The target was anhydro-N-acetylmuramic acid kinase from Mergibacter septicus, or possibly one domain of it, and the binder was a nanobody. The site combined a helical surface, rich in aromatic and aliphatic side chains, with flanking loops that offered backbone groups for hydrogen bonding. Every structure and outcome described here was computed, and nothing was measured.

Target sequence: MNKRLLLLLEQLEATMQRLDIWQIDSPSFDALSSTQPFALDHLTATEWLQWIFIPKLRGLATQKQPLPSKIAVTPYLEEACKERDYLAELLPAVAAIETFLLSASNPEDEV

Starting nanobody: QVQLQESGGGLVQPGGSLRLSCAASGTSFSLYAMGWYRQAPGKERELVASIIGGGIIRYAESVEGRFTISRDNVKNTLYLQMNSLKPEDTAMYYCRDFLFDSWGQGTQVTVSS

Residues are numbered sequentially along each chain, without an antibody numbering scheme. All replacements were made in the nanobody, and each round was built on and compared with the best design so far.

Round 1 changed Ser30 to Asp in CDR1 and Arg96 to Gly in CDR3, and predicted affinity was far lower. Ser30 had hydrogen-bonded to the target's Lys56, while Arg96 had bonded to the backbone of target Ser34, Thr35 and Gln36. Glycine has no side chain to maintain that network, but the variant could not be placed reliably, and neither replacement could be singled out.

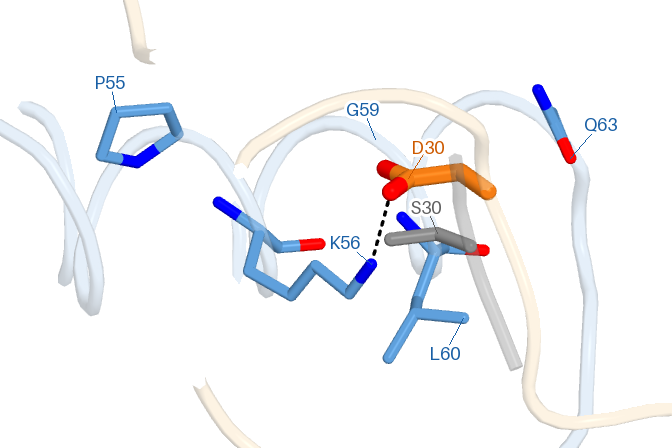
Ser30 to Asp near target Lys56, Gly59 and Leu60, with the old side chain gray, the new one orange and target residues blue. Here and below, any dashes link polar atoms that lie close in one sampled model; the description keeps to bonds found in a majority of the models.

Round 2 paired Tyr59 to Gly in CDR2 with Asp101 to Glu in CDR3 and ranked far worse. Tyr59 had only grazed the target's Phe29, and Asp101 had rested against its Pro37. No dependable complex emerged, and these modest contacts did not explain so large a drop.

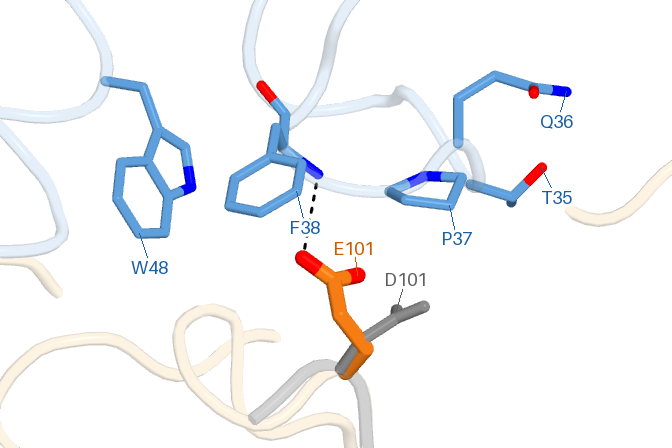
Asp101 to Glu near target Gln36, Pro37 and Trp48.

In round 3, Ser30 to Leu with Asp101 to Arg was expected to reduce affinity. Leucine, which has no hydroxyl, lost serine's hydrogen bonds to target Lys56 and its packing against Gly59 and Leu60. Arginine left target Pro37 and only brushed Trp48. The nanobody's Ser28 and Tyr37 each lost a hydrogen bond too, suggesting a wider loosening.

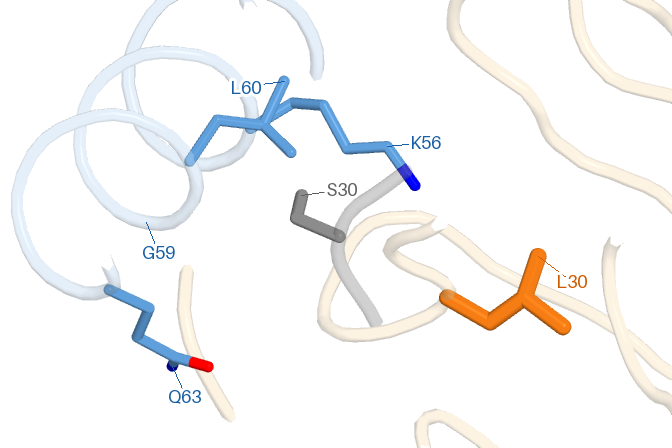
Ser30 to Leu near target Lys56, Gly59 and Leu60.

Round 4 tried Ser28 to Asn in CDR1 and Ile52 to Thr in CDR2, a pair predicted to be very harmful. Ser28 had bonded to the backbone of target Pro66, and the nanobody's Ile52 had nestled among target Leu32, Trp51 and Ile52. Smaller, more polar threonine may have suited that greasy patch poorly, though the new binding mode was uncertain.

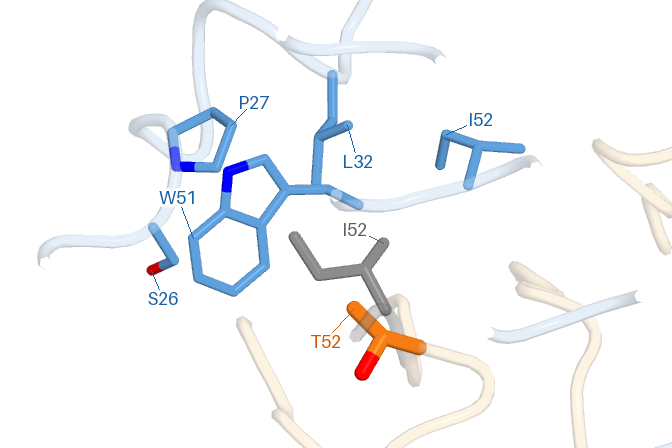
Ile52 to Thr, overlaid on the earlier design's pose, near target Leu32, Trp51 and Ile52.

Arg58 to Lys in CDR2, tested alone in round 5, left predicted affinity about the same. Also long and positively charged, lysine preserved the hydrogen bond to target Ser26 and the packing on Phe29. It added a bond to the backbone of target Pro27 without evident benefit and was not kept.

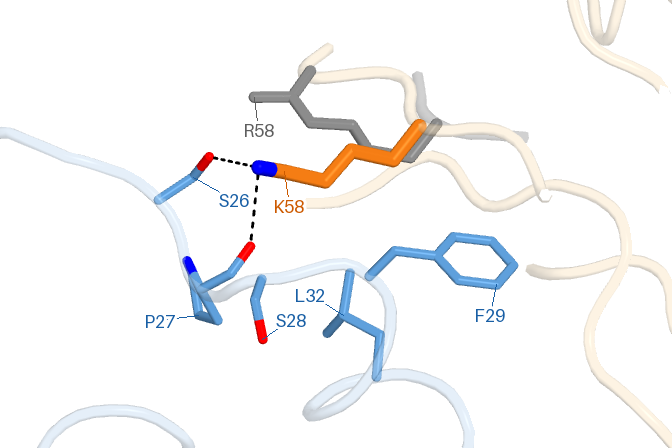
Arg58 to Lys near target Ser26, Pro27 and Phe29.

Round 6 combined Arg58 to Val with Leu99 to Ile in CDR3, and predicted affinity fell sharply. Valine cannot reproduce arginine's hydrogen bond to target Ser26, and isoleucine changed the shape of a side chain lying against target Trp48, Phe53 and Lys56. Without a trustworthy complex, either could have been responsible.

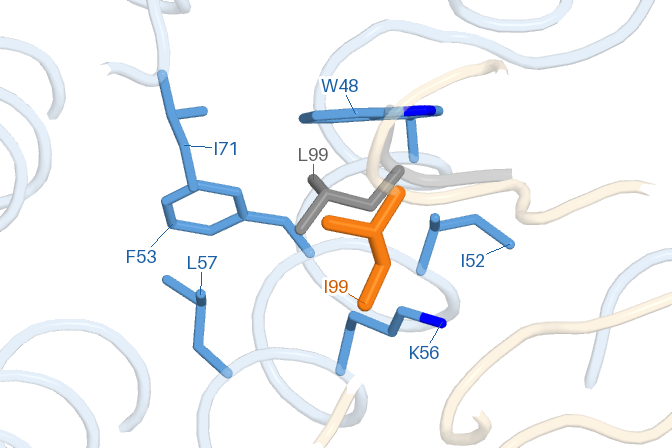
Leu99 to Ile, overlaid on the earlier design's pose, near target Trp48, Phe53 and Lys56.

In round 7, Ala33 to Glu in CDR1 and Gly53 to Leu in CDR2 ranked far worse. Ala33 had sat against target Ile52 and Lys56, and Gly53 had shared a backbone hydrogen bond with target Trp51. Larger side chains may have crowded this close approach, although no reliable arrangement was found.

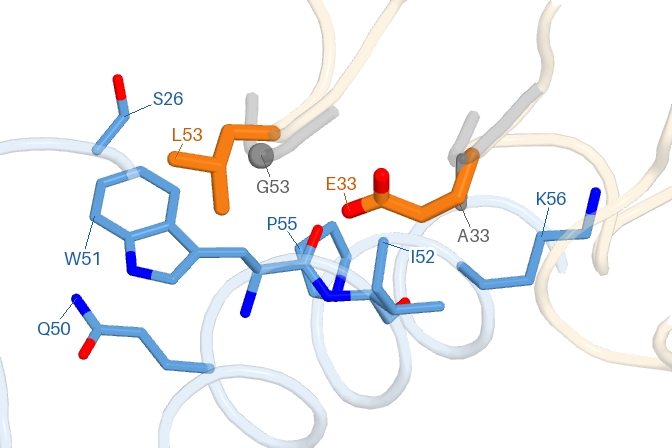
Gly53 to Leu and Ala33 to Glu, overlaid on the earlier design's pose, near target Trp51, Ile52, Pro55 and Lys56.

Round 8 introduced Ala33 to Gly and Arg58 to Glu, which were expected to reduce affinity greatly. The first removed a methyl group that touched target Ile52, and the second reversed the charge beside target Ser26. Both were plausible costs, but the variant's position on the target was unresolved.

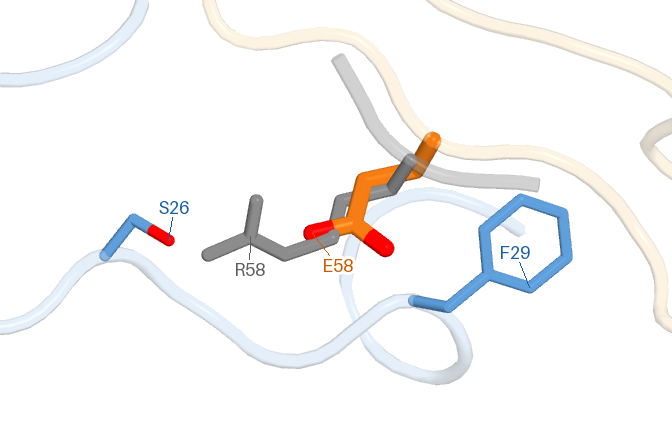
Arg58 to Glu near target Ser26 and Phe29.

With Phe29 to Met in CDR1 and Gly53 to Val in round 9, predicted affinity was lower. Methionine, like phenylalanine, merely skimmed the target. Valine exchanged glycine's backbone bond for packing on target Trp51 and Pro55, while the neighboring nanobody Ile52 lost contact with target Trp51 and Ile52. The new packing may not have offset those losses.

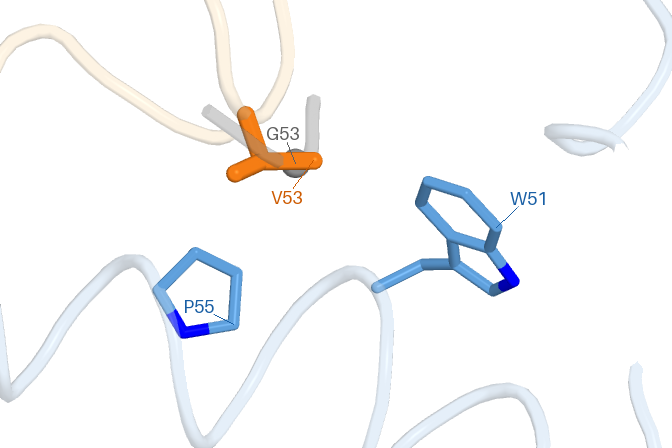
Gly53 to Val near target Trp51 and Pro55.

Round 10 brought Ser28 to Gly and Ala33 to Ser, and the pair was predicted to be helpful. Gly28 still bonded to target Pro66, backbone to backbone. Ser33 kept alanine's packing and added a hydrogen bond to the backbone of target Ile52, as a small hydroxyl can in a tight space. That bond was a plausible, though unisolated, source of the gain. Both replacements were carried forward.

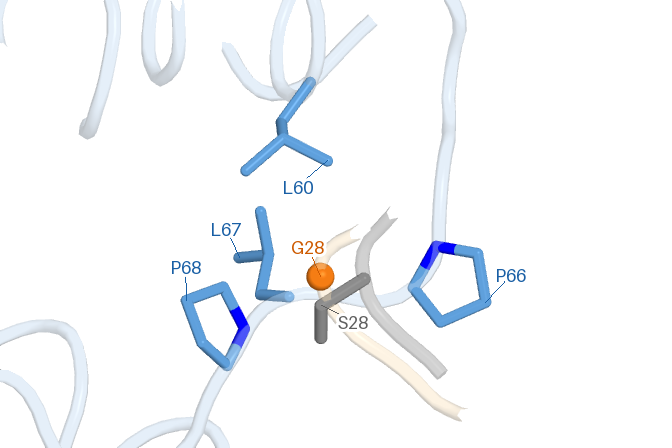
Ser28 to Gly near target Pro66, Leu67 and Pro68.

Gly53 to Pro, in round 11, ranked far worse and gave no credible complex. Proline lacks an amide hydrogen and restricts the backbone, so it may have distorted the loop where glycine had bonded to target Trp51.

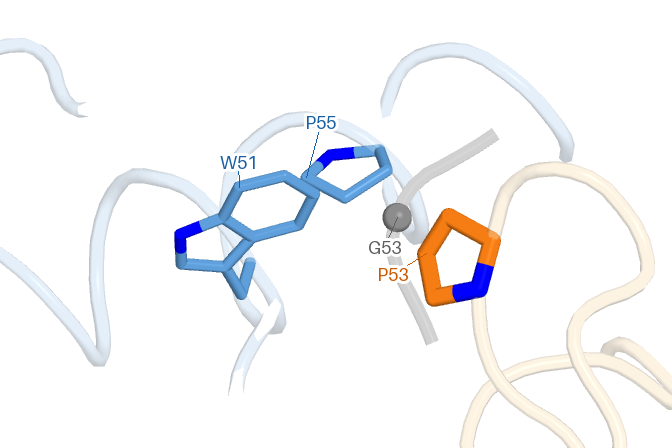
Gly53 to Pro near target Trp51 and Pro55.

In round 12, Leu99 to Val was expected to enhance affinity. Valine retained leucine's contacts with target Trp48, Phe53 and Lys56 and also met target Ile52. The shorter side chain probably fitted this largely hydrophobic hollow more neatly, and it joined the best design so far.

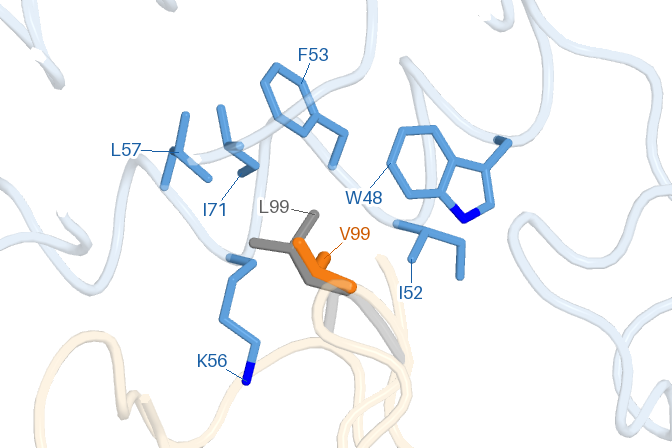
Leu99 to Val near target Trp48, Ile52, Phe53 and Lys56.

Round 13 changed Ser33 to Ala and Arg58 to Gln, and predicted affinity was lower. Alanine gave up the bond to the backbone of target Ile52. Glutamine kept arginine's contacts with target Pro27 and Phe29 but lost the bond to Ser26. Either missing bond could have mattered.

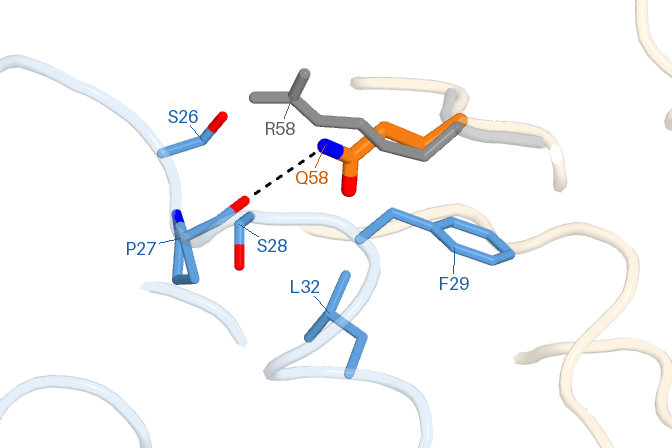
Arg58 to Gln near target Ser26, Pro27 and Phe29.

Tyr32 to Val in CDR1 with Gly53 to Ile, in round 14, was predicted to be harmless but no improvement. Val32 kept the backbone bond to target Lys56 and the packing on Pro55, but lost Gly59. Ile53 traded the backbone bond to target Trp51 for packing on Trp51 and Pro55, as small contacts shifted elsewhere. Glycine was therefore not indispensable in this combination, although the pair was not kept.

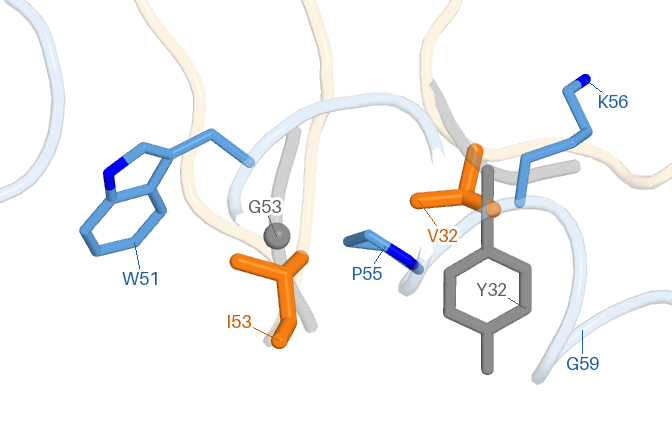
Tyr32 to Val and Gly53 to Ile near target Trp51, Pro55, Lys56 and Gly59.

Round 15 joined Tyr32 to His with Arg58 to Lys and ranked better. Histidine's smaller ring preserved tyrosine's contacts with target Pro55, Lys56 and Gly59. Lysine preserved arginine's contacts and added packing on target Leu32. Since lysine alone had been neutral in an earlier design, the gain may have come from histidine, the pairing or the changed surroundings. Both were retained.

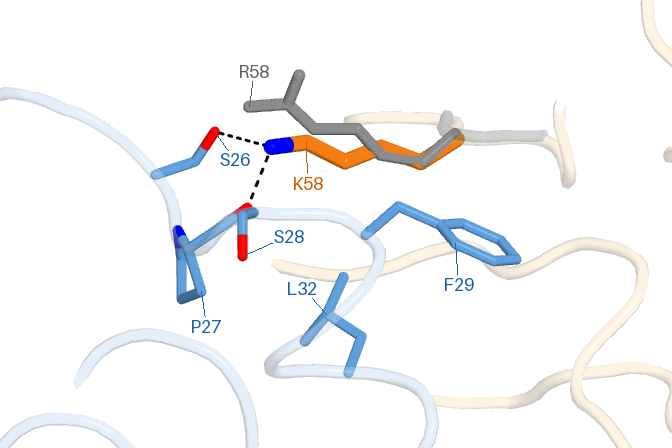
Arg58 to Lys near target Ser26, Pro27, Phe29 and Leu32.

In round 16, Asp101 to Val made predicted affinity far lower. Valine packed on target Pro37 just as aspartate had, so the contacts did not explain the result. Aspartate may have helped shape CDR3, which would also fit the poorer outcomes of the pairs containing glutamate or arginine here.

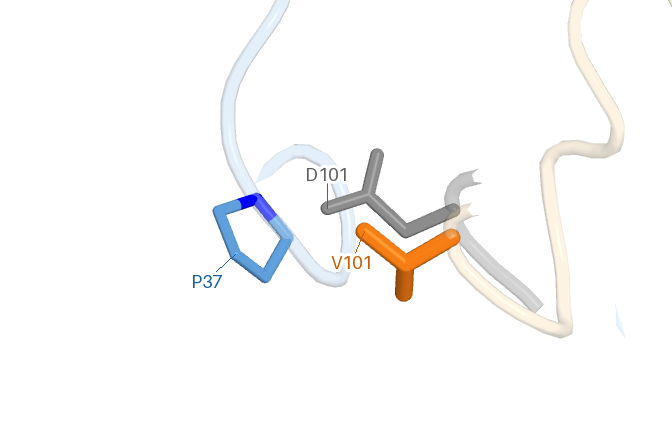
Asp101 to Val near target Pro37.

The best design overall came from round 15 and carried Ser28 to Gly, Tyr32 to His, Ala33 to Ser, Arg58 to Lys and Leu99 to Val. It ranked far better than the start, and its interface was predicted with confidence.

Final nanobody: QVQLQESGGGLVQPGGSLRLSCAASGTGFSLHSMGWYRQAPGKERELVASIIGGGIIKYAESVEGRFTISRDNVKNTLYLQMNSLKPEDTAMYYCRDFVFDSWGQGTQVTVSS

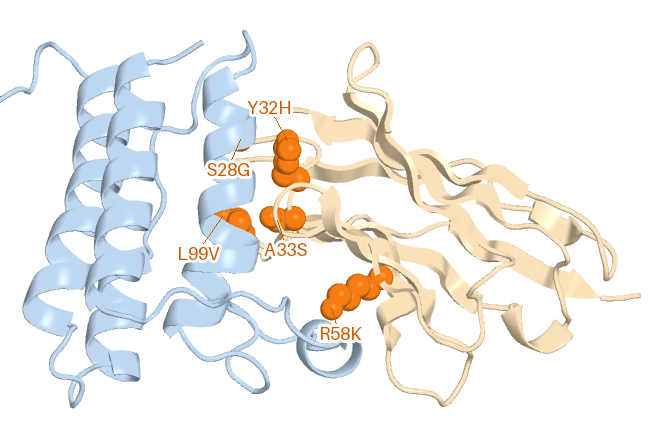
The whole final complex, with the target pale blue, the nanobody pale orange and side chains that differ from the start as orange spheres.

The predictions favored a nanobody that covered the target's helical surface with hydrophobic side chains: Val99 against target Trp48, Ile52 and Phe53, and Ile52 against target Leu32 and Trp51. Nanobody Leu47, Phe98 and Phe100 extended that cover but were never varied. Around it, the favored design used small serines at positions 30 and 33 to bond to the target backbone, glycine at 28, histidine at 32, and a long, positive side chain at 58 to reach target Ser26. It also kept Arg96 on the target's Ser34 to Gln36 loop and the untested salt bridge from Asp97 to target Lys56.

The clearest changes to avoid were proline at nanobody position 53 and valine in place of Asp101, each predicted to be very harmful alone. Paired replacements argued more tentatively against enlarging Ser30, placing glutamate at 33, making Ile52 polar, or removing the positive charge at 58 or 96.